# Binder changes along the helices of a Sphingomonadaceae sigma factor

The binder covered a mostly helical surface of an RNA polymerase sigma factor from Sphingomonadaceae, where leucines and valines lay among charged side chains. Nothing was assayed: all structures and effects on binding were predicted by a model.

Target: MTRFPDNQVTEHVPALLRYARSLLRDDSAAEDLVHDALVLAYTHADQYRPERSLRTWLFSILHNRFVSDVRQRGVRDRHLAAMAALPAETPPSEQETRLRLSEVERSLLELSDDQRAALHLVVCEGLSYQEAASALSIPIGTLISRISRARTRLRELDEREIGAPATPQLRIVKD

Starting binder, 79 residues: SDDEDEEEREERREYLRQFLALLERVAGLLGDEQRREMERELARVERGRDDPNALAEALEVAMKIIRSILRQFDDVDDR

Folding the sequences together gives this model.
């Protein structure tokens, strides 16, 4: 069995953990995902092709494991944090801020796992579009579309903050 | 009334804590230097969580993170 480059694999663990944390809200779950990916990498070490970037290969293993976990759980209810409820009584200026925070929160949570994965690999880890598409096992056009949609969502948040109409938020009617 | 005010402050703290945790995860989309800078700003907001402007400060940091992500794409497009 050909020697696997053990020391080069551990060199990439910080990047793998950053990626896992971008996909998962639970730090313990992110660490478990990285651990599982490393076990898979060593188990399938003879499938590693040295012509391929080790970093890109490790990201693909971790991502495939993440996708497999989501599918196997099937019943994971996607109940992330509960939506924050606005208090019934707030000062008018704080009420406007809370409504804006709620909009930002909702939009950021609506970034899909696919969109966050694409963003992280290209922006944070510096993969080219082609490298990121390879790591995610998707066509490059699909990667570009995911990135474009994520950028559009973020731009909408930025533009709303600057140019949002000044609407006095009605008090929540009760009584 | 003092009991109601404390409950409102605790609810506000919990909401803020959840929002800052989300921002920390989204900041993970930044390169290491910018991410650490945003994490320091998030910690500052957490330390001031009882200030009247804490929610507005959280919103300011959120927009800094969003703009930083968008700016990194401009750099990618220019390469």
């Amino acid at each position: 069995m050909t020697r696997f480059p053990d020391n080069q694999v551990t060199e990439h663990v910080p990047a793998l953990l950053r990626y896992a944390r971008s996909l998962l809200r639970d730090d313990s779950a992110a660490e478990d995902l990285v651990h599982d990916a490393l076990v898979l990498a060593y188990t399938h070490a003879d499938q590693y092709r040295p012509e391929r970037s080790l970093r890109t290969w490790l990201f693909s293993i971790l991502h495939n494991r993440f996708v497999s976990d989501v599918r196997q759980r099937g019943v994971r209810d996607r109940h992330l944090a509960a939506m924050a409820a606005l208090p019934a009584e707030t000062p008018p200026s704080e009420q406007e801020t809370r409504l804006r925070l709620s909009e930002v929160e909702r939009s950021l949570l609506e970034l899909s796992d696919d969109q966050r994965a694409a963003l992280h690999l290209v922006v944070c880890e510096g993969l080219s579009y082609q490298e990121a598409a390879s790591a995610l096992s998707i066509p490059i056009g699909t990667l570009i579309s995911r990135i474009s949609r994520a950028r559009t969502r973020l731009r909408e948040l930025d533009e709303r903050e600057i140019g949002a109409p000044a609407t006095p938020q009605l008090r929540i009617v009760k009584d | 009334s003092d009991d109601e005010d404390e409950e409102e402050r605790e609810e506000r703290r919990e909401y803020l804590r959840q929002f800052l945790a989300l921002l920390e995860r989204v900041a993970g989309l930044l390169g290491d230097e910018q991410r650490r800078e945003m994490e320091r700003e998030l910690a500052r907001v957490e330390r001031g969580r009882d200030d009247p402007n804490a929610l507005a400060e959280a919103l300011e940091v959120a927009m800094k993170i969003i703009r930083s992500i968008l700016r990194q794409f401009d750099d990618v497009d220019d390469r």

Changed residues always belonged to the binder, and the partners named for them to the target.

## Helices 1 and 3 at the interface

The first mutant was L22E/R25E, in helix 1. Leu22 had packed against Glu105, Leu108 and Leu109, while binder Arg25 touched target Arg25 and hydrogen-bonded to the Leu24 backbone. The pair made predicted binding much weaker. Glu25 formed salt bridges with target Arg25 and Arg78, but Glu22 lost both leucines and sat beside Glu105, probably trading hydrophobic contact for repulsion.

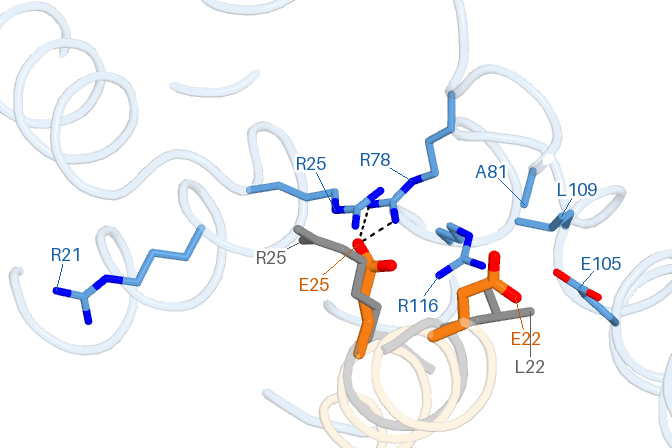
L22E/R25E near target Arg25, Arg78, Glu105 and Leu109, with old side chains gray, new ones orange and target residues blue. In every panel, a dashed line is a polar contact in that particular model; some don't hold up in repeat predictions, and the text doesn't count them.

R25G/I66V removed the same arginine and shortened Ile66, which lay against Leu154 and Leu157 from helix 3. With these changes, the modelled hold on the target stayed about level, and the starting design was kept. Gly25 only grazed the target and Val66 retained just Leu154, suggesting that the lost contacts mattered little or were offset by small gains elsewhere.

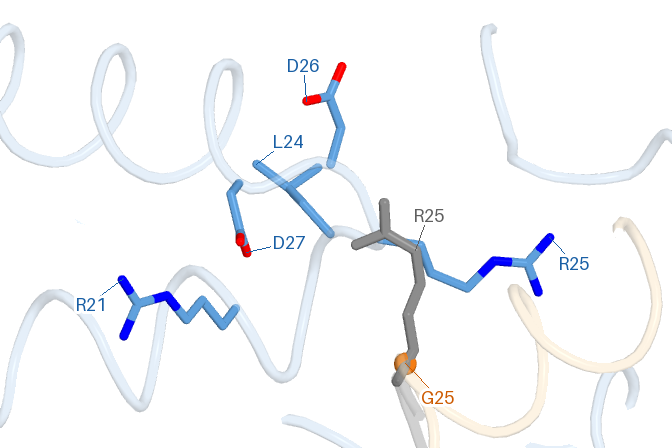
R25G beside target Arg21, Leu24 and Arg25.

F19N/L70E replaced Phe19, which rested on Leu101, Val104 and Glu105, and Leu70, which rested on Leu154 and Arg155. As I read the prediction, this was a large loss for binding. No reliable bound arrangement emerged, so stripping hydrophobic contact from both helices was only a plausible cause.

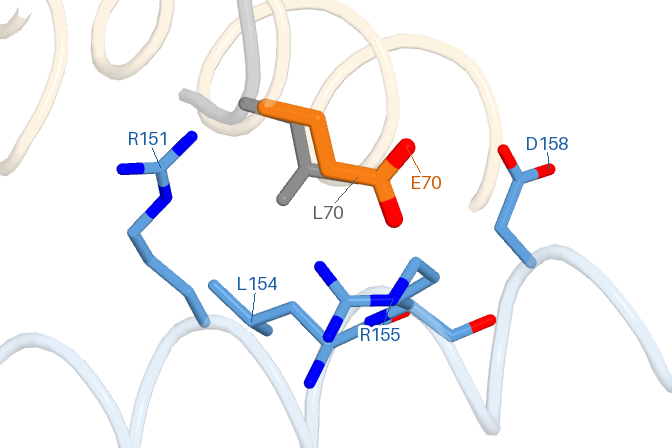
L70E among target Arg151, Leu154, Arg155 and Asp158.

E11A/Y15D altered Glu11, which brushed Ala85, and Tyr15, which packed on Ala84 and Leu101. The model left this mutant less able to bind. Ala11 had no stable partner, while Asp15 touched Met83 and paired with Arg98. That salt bridge apparently could not replace a ring against Leu101.

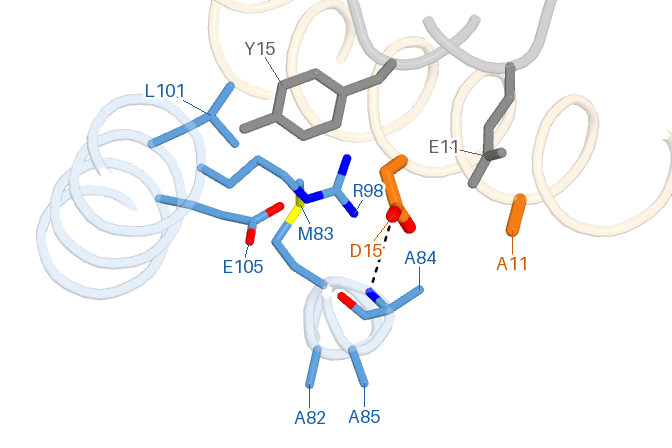
E11A/Y15D near target Met83, Ala85, Arg98 and Leu101.

L29F/L70I changed Leu29, in contact with Leu119 and His120, and Leu70, beside Leu154 and Arg155. It weakened computed binding. Ile70 kept its partners, but Phe29 lost His120, and the backbone hydrogen bond from binder Gly28 to His120 disappeared. The ring may have fitted poorly.

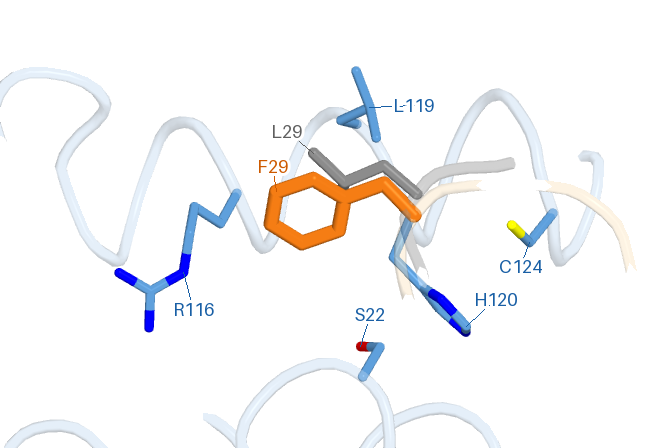
L29F beside target Arg116, Leu119 and His120.

F19S/D32Q/R79I removed the Phe19 ring from Leu101 and Val104, the Asp32 salt bridge from Arg18, and the faint contact of Arg79 near Tyr129. Binding was expected to decrease relative to the best design so far. Ser19 hydrogen-bonded to Glu105, while Gln32 and Ile79 found no lasting partners. Both the lost packing and the lost charge pair could have contributed.

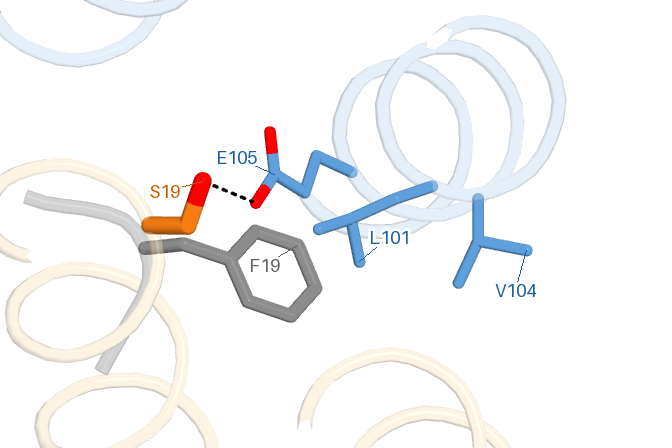
F19S facing target Leu101, Val104 and Glu105.

## The loop at target Leu24 and the patch around Arg155

R25F/L70N replaced binder Arg25, bonded to the Leu24 backbone, and Leu70, against Leu154 and Arg155. It made predicted binding stronger and became the best design so far. Phe25 spread across Ser22, Leu23, Leu24, Arg25 and Arg116. Asn70 kept the leucine's partners and added hydrogen bonds to Asp158 and the Leu154 backbone. Either broader packing or better polar matching could explain the gain.

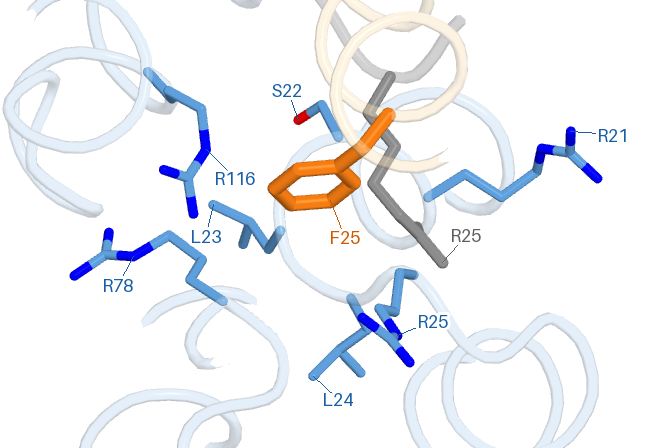
R25F against target Ser22, Leu23, Leu24, Arg25 and Arg116.

## Around target Leu119 and His120

L22I/L29W/L30N changed three leucines: Leu22 on Glu105 and Leu109, Leu29 on Arg116, Leu119 and His120, and Leu30, which skimmed Cys124. With all three changes present, the modelled hold loosened greatly. Ile22 lost Leu109, Trp29 reached Ser22 and Leu111 but left His120, and Asn30 remained peripheral. Shape seemed to matter here as well as hydrophobicity.

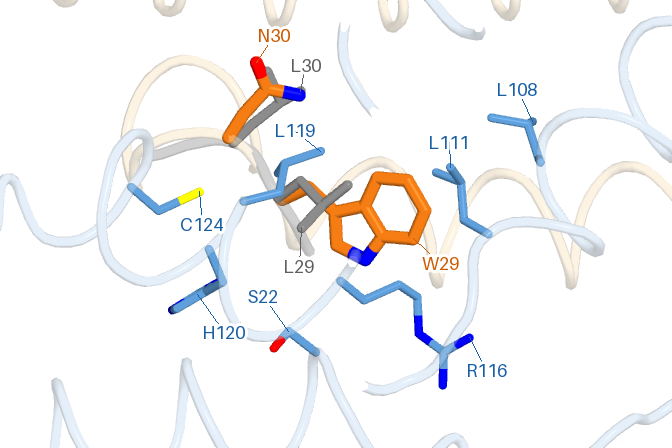
L29W/L30N near target Leu111, Leu119, His120 and Cys124.

L29Y/F73L/V76K altered Leu29 again, along with Phe73, set among Leu119, Val123, Ile147 and Arg151, and Val76, on Val122 and Val123. I read the computed result as a loss for binding. Tyr29 kept the leucine's partners, and all three positions gained hydrogen bonds involving backbone atoms. However, Leu73 no longer reached Ile147 and Lys76 left Val123, which perhaps cost more.

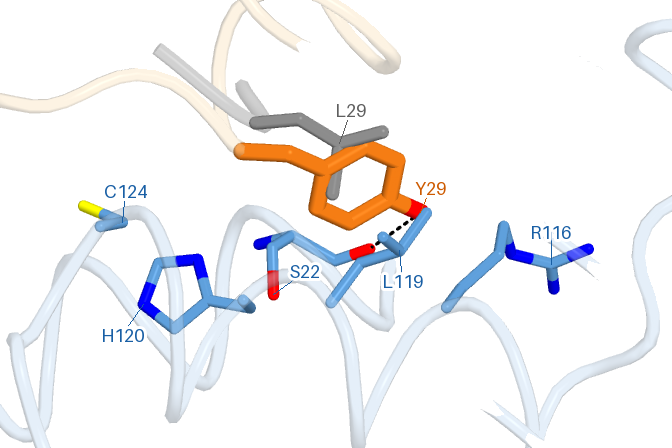
L29Y among target Ser22, Arg116, Leu119, His120 and Cys124.

## The edges of the interface

Q18R/R67Y/R79Q changed Arg67, salt-bridged to Asp158, and two residues with glancing contacts, Gln18 near Ala81 and Arg79 near Leu127. This mutant was predicted to be less able to bind. Arg18 of the binder reached Met83, but Gln79 had no steady partner and Tyr67 scarcely met Asp158. The broken salt bridge was the likeliest cost.

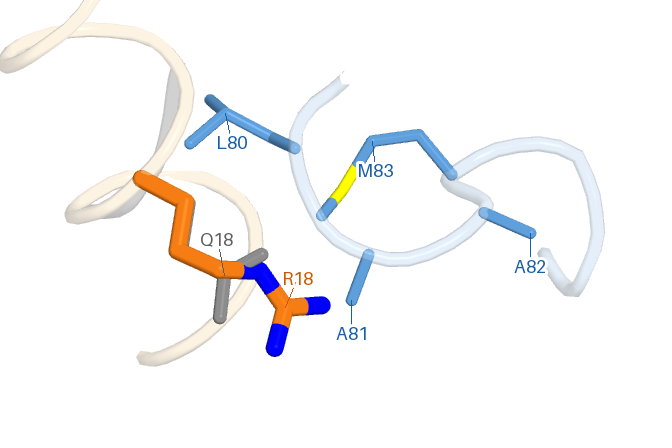
Q18R beside target Leu80, Ala81, Ala82 and Met83.

Y15F/G31P/N70D replaced Tyr15, by then on Met83 and Ala84, the loop residue Gly31, barely in reach of Cys124, and Asn70, hydrogen-bonded to Leu154 and Asp158. It improved predicted binding and was carried forward. Phe15 settled on Leu101, Pro31 met Val123, and Asp70 formed salt bridges with Arg151 and Arg155, although binder Asp32 and Asp74 each lost one. Added packing and an acid between two arginines both looked helpful, but their shares could not be separated.

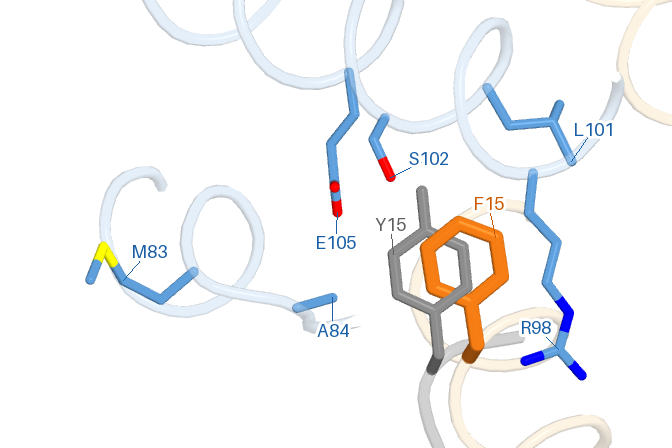
Y15F near target Met83, Ala84, Arg98 and Leu101.

## Along the helix carrying target Leu101

F19E/L22V/D70G changed Phe19 and Leu22, which together covered Leu101, Val104, Glu105, Leu108 and Leu109, and removed the Asp70 bridges to Arg151 and Arg155. Binding was expected to fall far below that of the best design so far. The model could not place this binder with confidence. Presumably an acid near Glu105, reduced packing and the missing bridges were too much together.

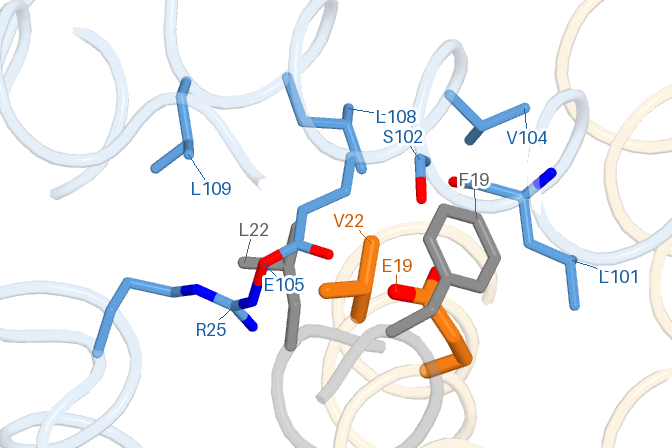
F19E/L22V along target Leu101, Val104, Glu105, Leu108 and Leu109.

A21K/L59V/R67W altered Ala21, which had no regular partner, Leu59, on Arg100 and Leu101, and Arg67, paired with Asp158. It made computed binding much weaker. Lys21 stayed unengaged, Val59 lost Arg100, and Trp67 hardly touched Asp158. As with Tyr67, a ring seemed a poor substitute for the charge, though the shorter Val59 may also have hurt.

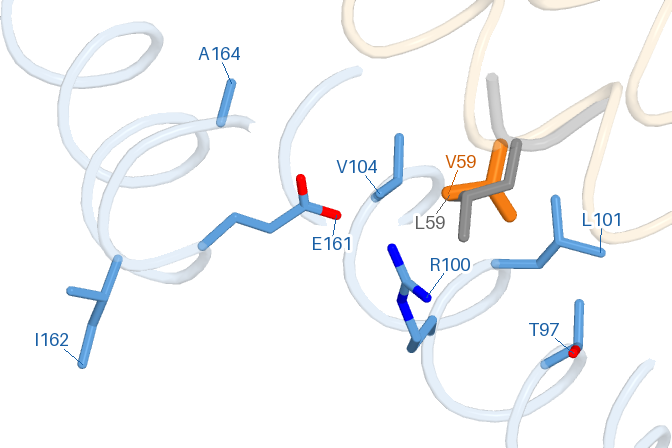
L59V near target Thr97, Arg100, Leu101 and Val104.

G28F/L55Y enlarged Gly28, whose backbone bonded to His120, and Leu55, which lay on Glu94, Arg98 and Leu101. With both in place, the predicted hold tightened, and this became the best design so far. Phe28 kept the backbone bond and added packing on Arg21 and Ser22. Tyr55 kept the leucine's partners, reached Thr97 and hydrogen-bonded to Arg98. Both rings probably helped by extending existing contacts.

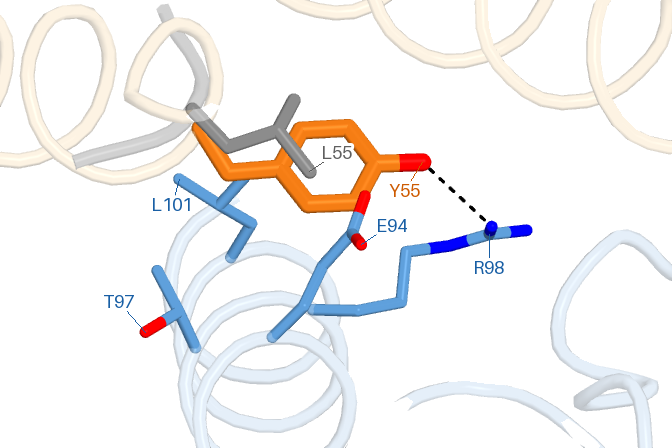
L55Y against target Glu94, Thr97, Arg98 and Leu101.

F25Y/L59I added a hydroxyl to Phe25, which spanned target Ser22 through Arg25 and Arg116, and reshaped Leu59, on Arg100 and Leu101. As I read the model, this was a loss for binding, and neither change was kept. Both residues retained their partners, and Tyr25 added hydrogen bonds to Arg116 and the Leu23 backbone. The contacts did not explain the decline.

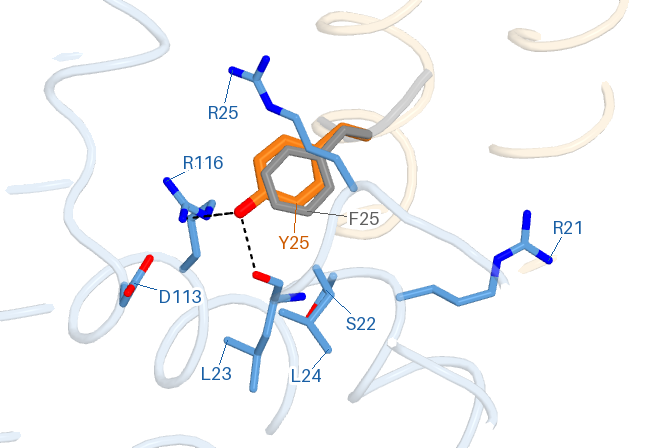
F25Y beside target Leu23, Leu24, Arg25 and Arg116.

## What the target's surface favored

The best design overall carried Y15F/R25F/G28F/G31P/L55Y/L70D. Its predicted binding was far better than that of the start, and its interface was modelled with confidence.

Final binder: SDDEDEEEREERREFLRQFLALLEFVAFLLPDEQRREMERELARVERGRDDPNAYAEALEVAMKIIRSIDRQFDDVDDR

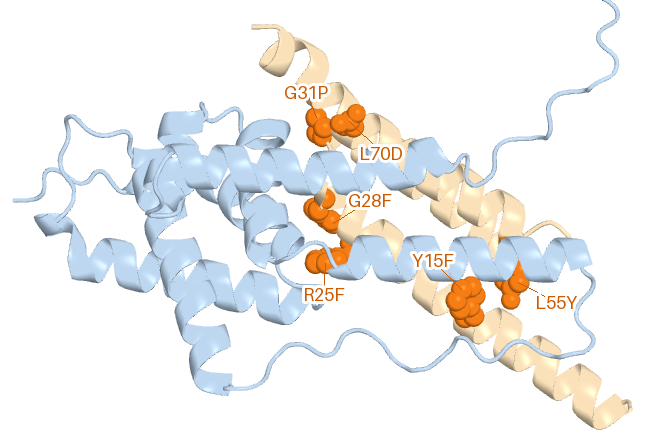
The final complex, with the target pale blue, the binder pale orange and side chains that differ from the start as orange spheres.

Every mutant combined changes, so these preferences remained inferences. The predictions favored a hydrophobic core of binder Phe15, Phe19, Leu22 and Leu59 along target Leu101 to Leu109, with Leu29 and Phe73 around target Leu119. They favored rings at the margins, with Phe25 and Phe28 over target Arg21 to Arg25 and Tyr55 against Arg98, and accommodated Pro31 on Val123. In helix 3 they favored matched charges: Arg67 opposite target Asp158, and Asp70 opposite Arg151 and Arg155.

The predictions argued against polar residues at binder positions 19 and 22, an acid at 15, beta-branched replacements at 22 and 59, and rings at 29 and 67. New hydrogen bonds or salt bridges generally failed to rescue predicted binding when hydrophobic packing was given up.